Side-chain edits in a minibinder against a bacterial DUF302 protein

A methionine on a loop, with its long, flexible, nonpolar side chain, was the most distinctive residue of a site assembled from helices, strands and loops. The site belonged to the target, a bacterial DUF302 domain-containing protein, and the sequence used may represent one domain of it.

Target sequence: MAKMLINVESTKDFEQVVQAVQEKSKENGFGVMSVHEVHKILESKGMPISYKCTIVEICQPKAASQVLSKKPEVSTAMPCRISVYEQDGKVVLSTIAPTELLKLYQADEFKELAEEVENTIKKIMEEAAK

Starting design, a helical minibinder of 73 residues: GTEELMAKLEDIKQNNISDEEVAEVYLELSARFQELLDRVDQGEDTVDTARQIVFLNNAKEDILLIFKARDAQ

In silico complex, binder last:
Amino acid sequence: MAKMLINVESTKDFEQVVQAVQEKSKENGFGVMSVHEVHKILESKGMPISYKCTIVEICQPKAASQVLSKKPEVSTAMPCRISVYEQDGKVVLSTIAPTELLKLYQADEFKELAEEVENTIKKIMEEAAK
Amino acid sequence: GTEELMAKLEDIKQNNISDEEVAEVYLELSARFQELLDRVDQGEDTVDTARQIVFLNNAKEDILLIFKARDAQ
């Protein structure tokens, strides 16, 4: 049974992990499109949550161009999002697996590309977690 | 349900509701998103369930971008 989410745990400080995700993404050829400090946003709107949560949105432009040139509807699942949040005294990095997302679009012709992207994202997450 | 959530998302796009109400929608979307992920992990891996996950994930991002746009004004 394949899981939709790829999860990595870290004992590092939350802010260090968030910064490392951005740095490791850039080192691995991904652009950082947005950073959303969800816990701060919700607090500022009067609806706080009890834990820190930041979403880092990243894109590999070559892979995006290849897929979108043939299947524009895949854009509804882009960019890739790495969620970083605190849970039970640890920091968790989480993302929806690109290979699982492509199955939804019946885009099997891009399976090897999605596997390559997914392996790089796992590497980013693991390196950021250390 | 889904129809009520879609109506709330339309209200947000029309800028008809307060930031606090928009934040409530974000939390509701997040709860439904997690519920669907749990159902998929338990074996309910259907095209419909998967489409809802993508829809909810995108709706959550849209709200975050709406907040960013509102705060910039």

All structures and outcomes were computed, and none was measured in an experiment. Each mutant carried one edit and was compared with the working design, meaning the best design up to that point. An edit was carried forward only if it improved on that design. The starting design could not be placed reliably on the target.

D41W, in helix 2 of the binder, underperformed the starting design in silico. A small acidic side chain became a large aromatic one, but neither version had a dependable position on the target, so contacts could not explain the loss.

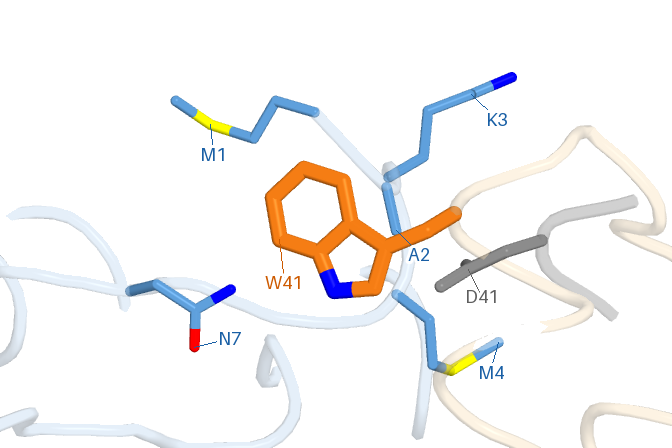
Close-up of D41W, with the old side chain in gray, the new one in orange and target residues M1, A2, K3, M4 and N7 in blue. Dashes in these pictures mark polar contacts in a single prediction; only those that persist from model to model count as bonds in the text.

E20Q, also in helix 2, left predicted binding about the same. In the mutant, Q20 rested against target M47. Exchanging a carboxylate for a neutral amide of similar size brought no clear advantage there, and E20 was retained.

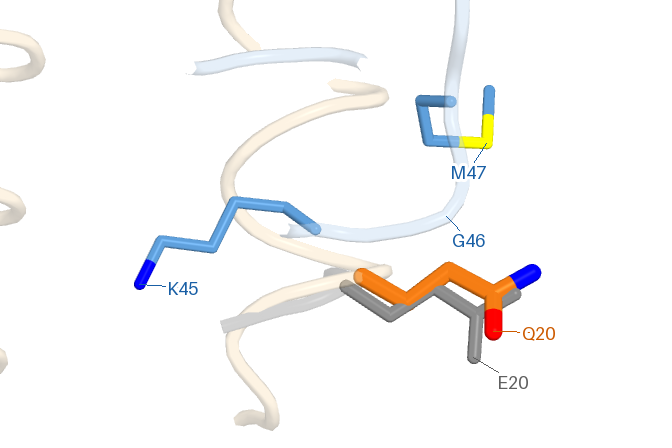
The binder's E20Q edit with target residues K45, G46 and M47.

D71L, near the end of helix 3, was predicted to weaken binding. The edit replaced a negative charge with a branched hydrocarbon. The binder's placement was uncertain both before and after, so no particular contact could be held responsible.

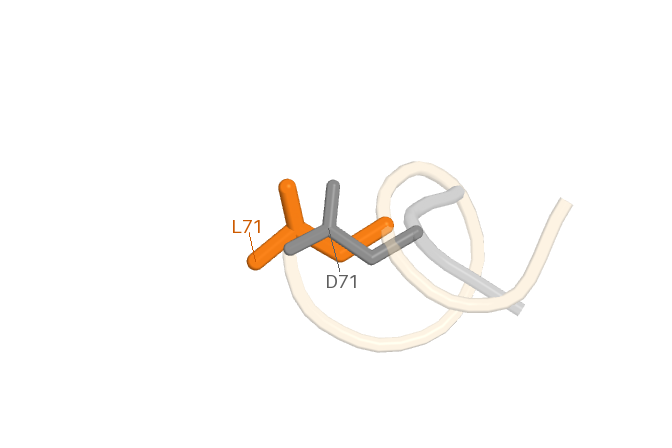
Close-up of D71L, with the old binder laid onto the new pose and no target residue near enough to be drawn.

L64D, in helix 3, was computed to be unfavorable. Aspartate offers less nonpolar surface than leucine and is a poorer helix former, and either property could have mattered. Neither complex was modelled with enough certainty to distinguish these explanations.

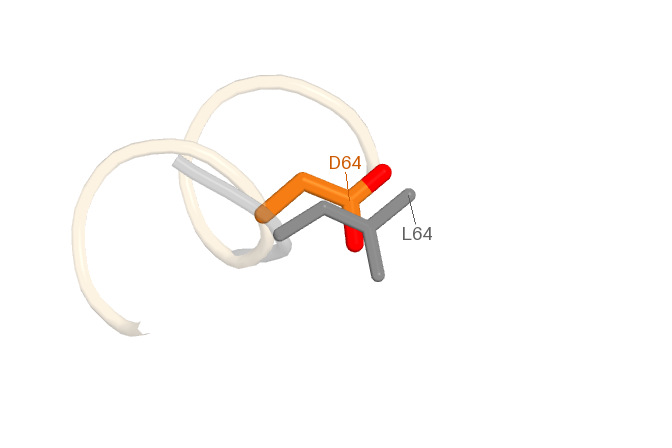
Close-up of L64D, with the old binder superimposed on the new pose and no target residue within drawing range.

V40I, in helix 2, performed on a par with the working design in silico. The isoleucine, larger than valine by one carbon, lay against target M4. The added bulk appeared to be tolerated without benefit, and the edit was not kept.

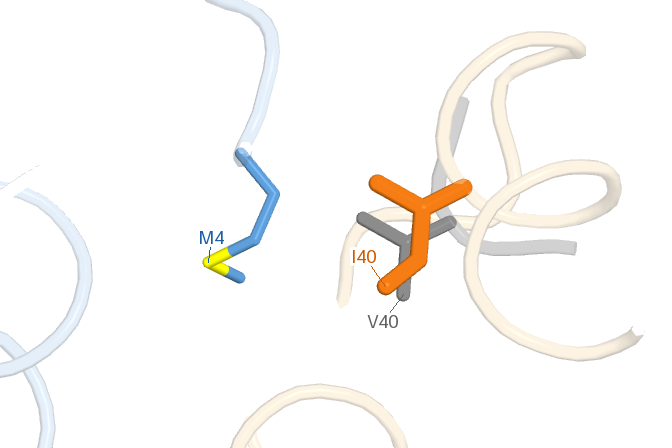
The binder's V40I edit with target residue M4.

The helix 3 mutant D71S underperformed in silico. It had no reliable binding geometry from which to read a cause. However, both a small polar residue and a hydrophobic one had now fared worse than aspartate, which suggested that the negative charge was useful.

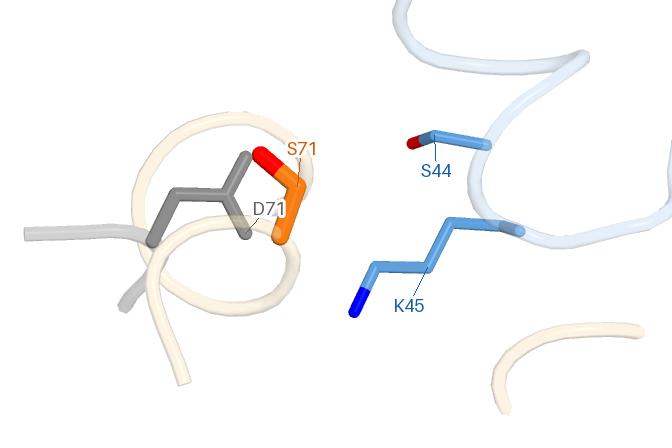
Close-up of D71S with target residues S44 and K45.

E61R, in helix 3, was predicted to strengthen binding greatly. Whereas the design with E61 had no settled placement, the mutant docked with R61 against target E57, P79 and R81, forming a salt bridge to E57. A glutamate in that position would probably have been repelled by E57, while the long, positive arginine could pair with it. R61 also came close to the like charge of target R81, a cost that the favorable contacts apparently outweighed. This mutant became the working design.

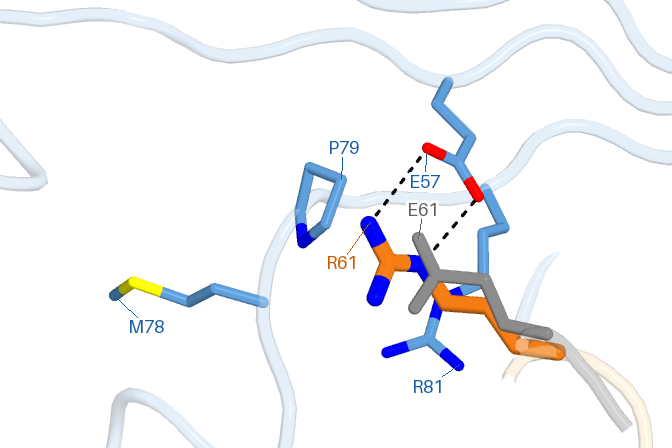
The binder's E61R edit with target residues E57, M78, P79 and R81.

Adding A50K, in helix 3, gave a mutant that outperformed the working design in silico. A50 had been in contact with target M4 and L104. The lysine preserved both contacts and added a salt bridge to target E100, although binder R61 lost its packing against target P79. Lysine plausibly suited this spot because its hydrocarbon stem could lie along nonpolar residues while its charged tip reached the acid. A50K was carried forward with E61R.

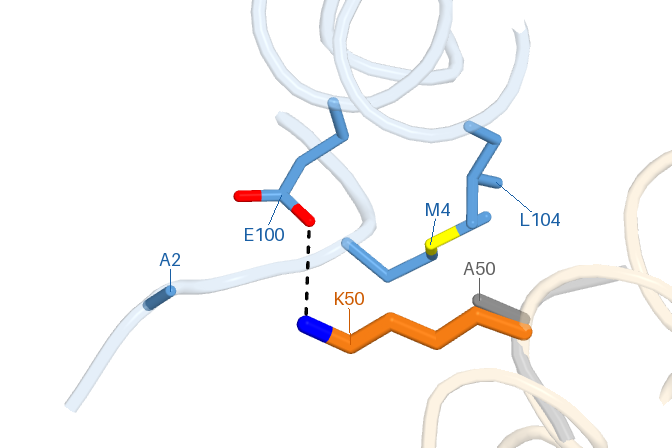
Close-up of A50K with target residues A2, M4, E100 and L104.

D71Q was computed to be unfavorable. In the working design, D71 on helix 3 formed a salt bridge with target K45, whereas the neutral glutamine made no persistent contact with the target. Loss of the charge pair was the likely cause. That reading also fitted the leucine and serine mutants, although their structures had been too uncertain to show it.

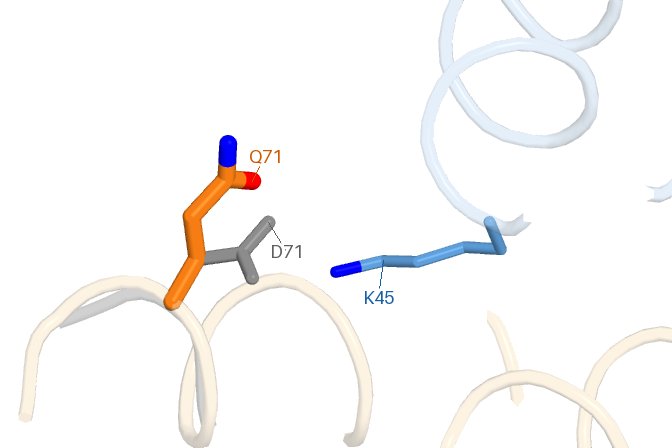
The binder's D71Q edit with target residue K45.

R61Y, in helix 3, was predicted to weaken binding. Tyrosine still lay against target E57 and R81, but made a hydrogen bond to E57 in place of the salt bridge. Removing the like charge beside R81 did not make up the difference. Taken together, glutamate, tyrosine and arginine suggested that this position benefited from a positive charge facing E57.

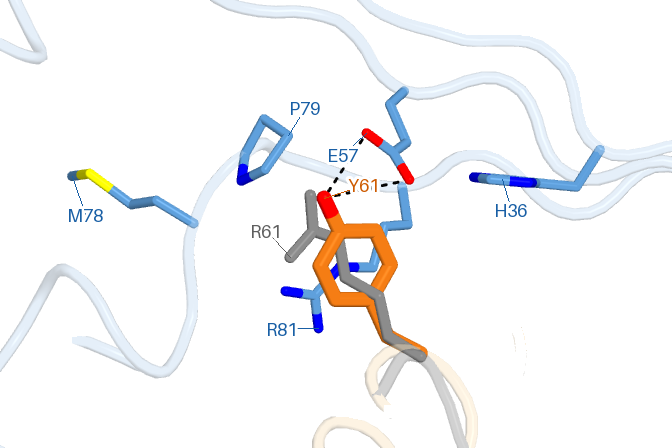
Close-up of R61Y with target residues H36, E57, M78, P79 and R81.

With A23F in helix 2, the binder underperformed by a large margin in silico. A23 had sat against target M47, and the phenylalanine mutant could no longer be positioned with confidence. The alanine methyl group probably allowed a close approach to the target loop that left no room for an aromatic ring.

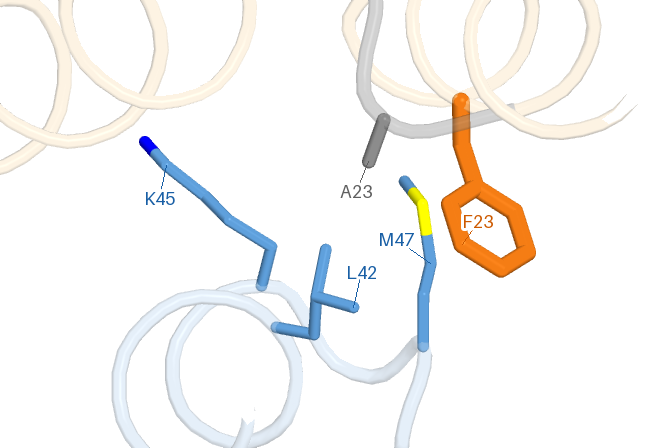
The binder's A23F edit with target residues L42, K45 and M47.

R51K, in helix 3, was computed to be neutral. R51 had only grazed target L104 and Q106, and the lysine remained in marginal contact with L104. An exchange that conserved charge at the edge of the interface appeared to matter little, so R51 stayed.

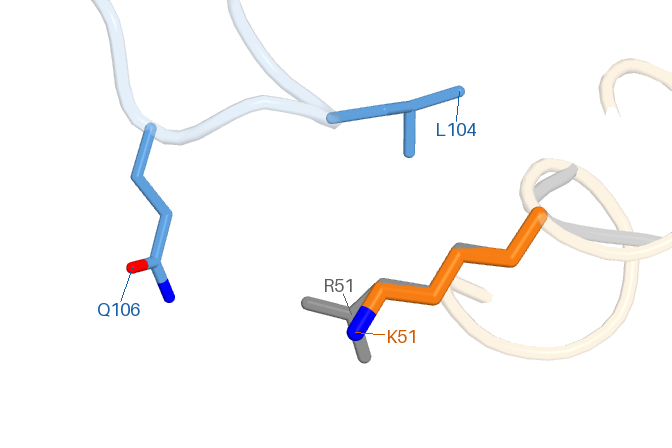
Close-up of R51K with target residues L104 and Q106.

N57S, further along helix 3, made no appreciable difference to predicted binding. Binder N57 had packed against target I96, while the shorter serine only brushed I96 and R81. The asparagine's packing therefore seemed to contribute little, but with nothing gained the edit was set aside.

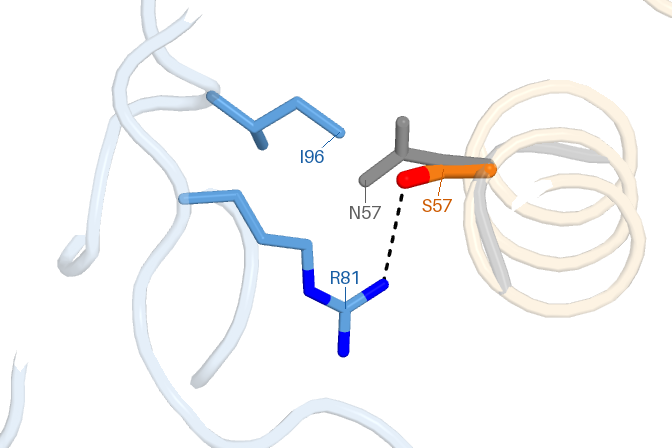
The binder's N57S edit with target residues R81 and I96.

E24K, in helix 2, was computed to be favorable. Both glutamate and lysine lay against target M47, and no new salt bridge appeared, so the contacts did not explain the gain. The longer hydrocarbon stem of lysine may have suited the methionine, or the charge reversal may have eased repulsion within an acidic stretch of the binder. E24K joined A50K and E61R in the working design.

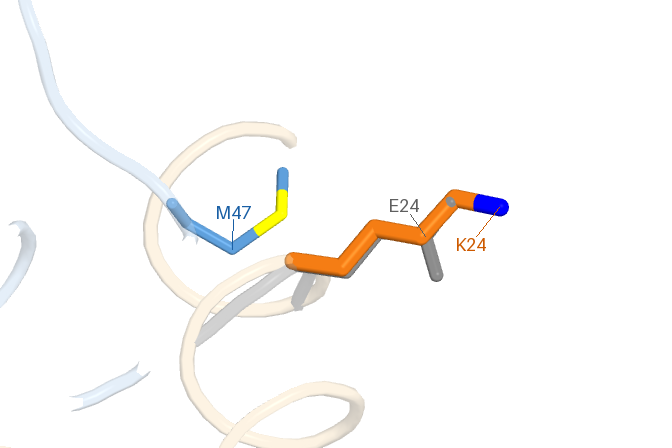
Close-up of E24K with target residue M47.

The helix 2 mutant F33W roughly matched the working design in silico. F33 had made glancing contact with target I96, and the larger tryptophan leaned on target L5 instead. Reaching a different nonpolar strand residue gave no evident benefit, and F33 was kept.

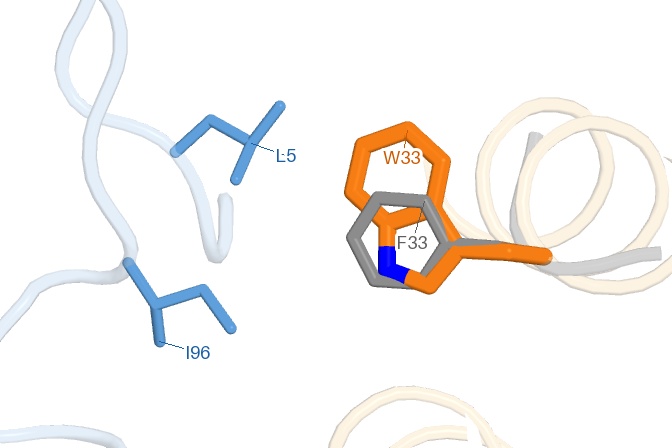
The binder's F33W edit with target residues L5 and I96.

D19W, near the start of helix 2, was predicted to weaken binding sharply. D19 had both packed against target K45 and formed a salt bridge with it, whereas tryptophan scarcely reached that lysine. A new contact between binder L27 and target L42 did not compensate. As at binder position 71, the result pointed to the value of an acid beside K45, although the bulk of tryptophan may have added to the penalty.

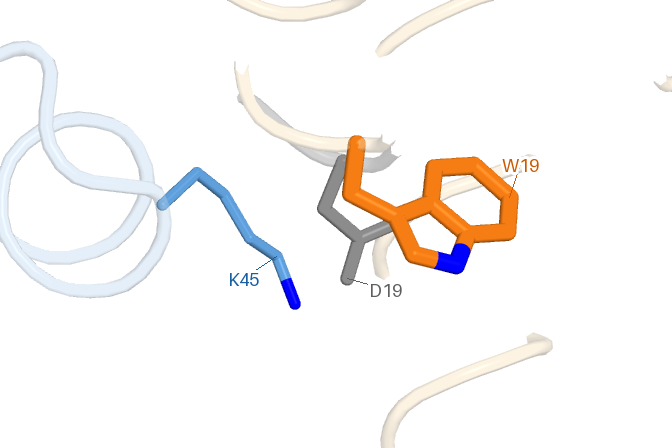
Close-up of D19W with target residue K45.

Predicted binding was essentially unchanged by D41A in helix 2. D41 had lightly touched target K3, and the alanine lightly touched target M1. The acid thus seemed dispensable, and the earlier loss with tryptophan more plausibly reflected size, though that mutant had been made in a different background. The working design retained D41.

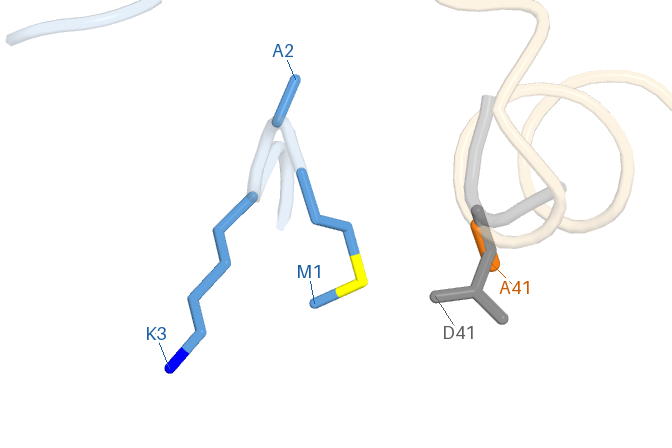
The binder's D41A edit with target residues M1, A2 and K3.

L37F, in helix 2, underperformed in silico. Leucine and phenylalanine both rested on target L5, so no change of partner accounted for the result. The rigid, flat ring may have fitted this surface less well than the smaller branched side chain.

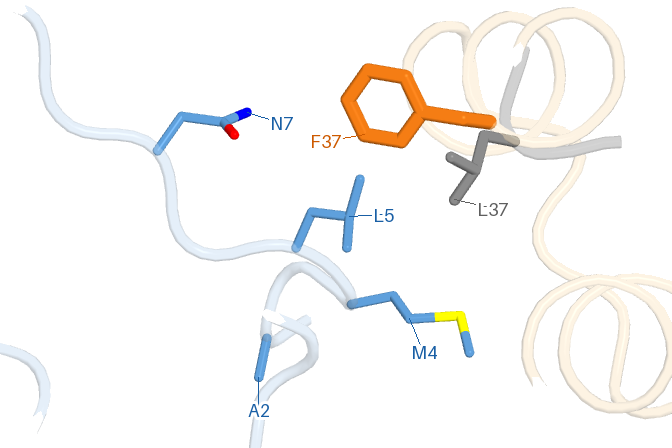
Close-up of L37F with target residues A2, M4, L5 and N7.

N57D, in helix 3, was computed to be neither favorable nor unfavorable. The aspartate maintained contact with target I96 and gained a salt bridge to target R81, while binder R61 regained its packing against target P79. The cost of stripping water from a carboxylate may have offset these additions. As with serine, the position appeared tolerant, and the edit was not carried forward.

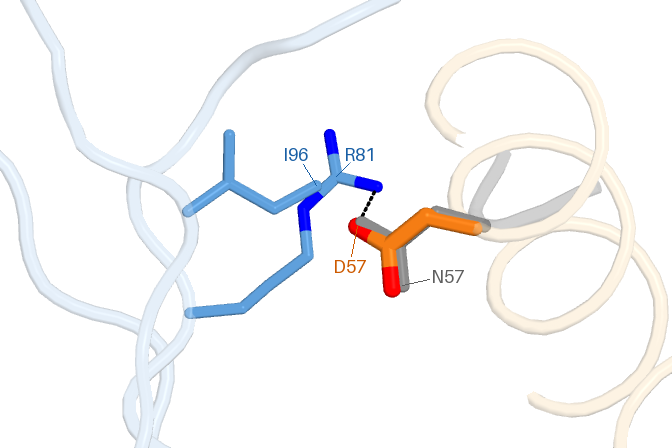
The binder's N57D edit with target residues R81 and I96.

The best design overall combined E24K, A50K and E61R. It far outperformed the starting design in silico, and its interface was modelled with confidence.

Final design: GTEELMAKLEDIKQNNISDEEVAKVYLELSARFQELLDRVDQGEDTVDTKRQIVFLNNAKRDILLIFKARDAQ

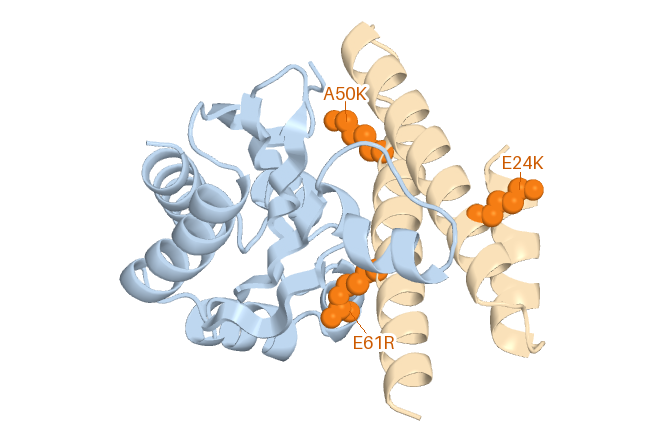
The whole final complex, with the target in pale blue, the binder in pale orange and the side chains that differ from the start as orange spheres.

Overall, the predictions favored a binder that matched the target's charges around a closely fitted nonpolar surface. Arginine at binder position 61, facing target E57, gave the largest gain. Lysine was preferred to alanine at position 50, where it reached target E100 while covering M4 and L104. Target K45 called for the opposite charge, supplied by aspartates at binder positions 19 and 71. Beside target M47, the preferred residues were a small alanine at position 23 and, for less clear reasons, lysine at position 24. Leucine was favored over phenylalanine at position 37, against target L5, and over aspartate at position 64, which met target H36 and V38 in the final model.

Other binder residues completed the modelled interface but were never varied, so their importance remained untested. Y26 lay on target V38 and L42, L27 on M47, I53 on M4, V54 on L101, and F67 on I41 and K45. Binder N58 made hydrogen bonds to target R81 and the backbone of target T76.

The predictions were largely indifferent to the edits tried at binder positions 20, 33, 40, 51 and 57, even where a new contact formed. They argued against aromatic bulk at positions 19, 23, 37 and 41, against an acid at position 61 or 64, and against giving up the charged partners of target K45 and E57.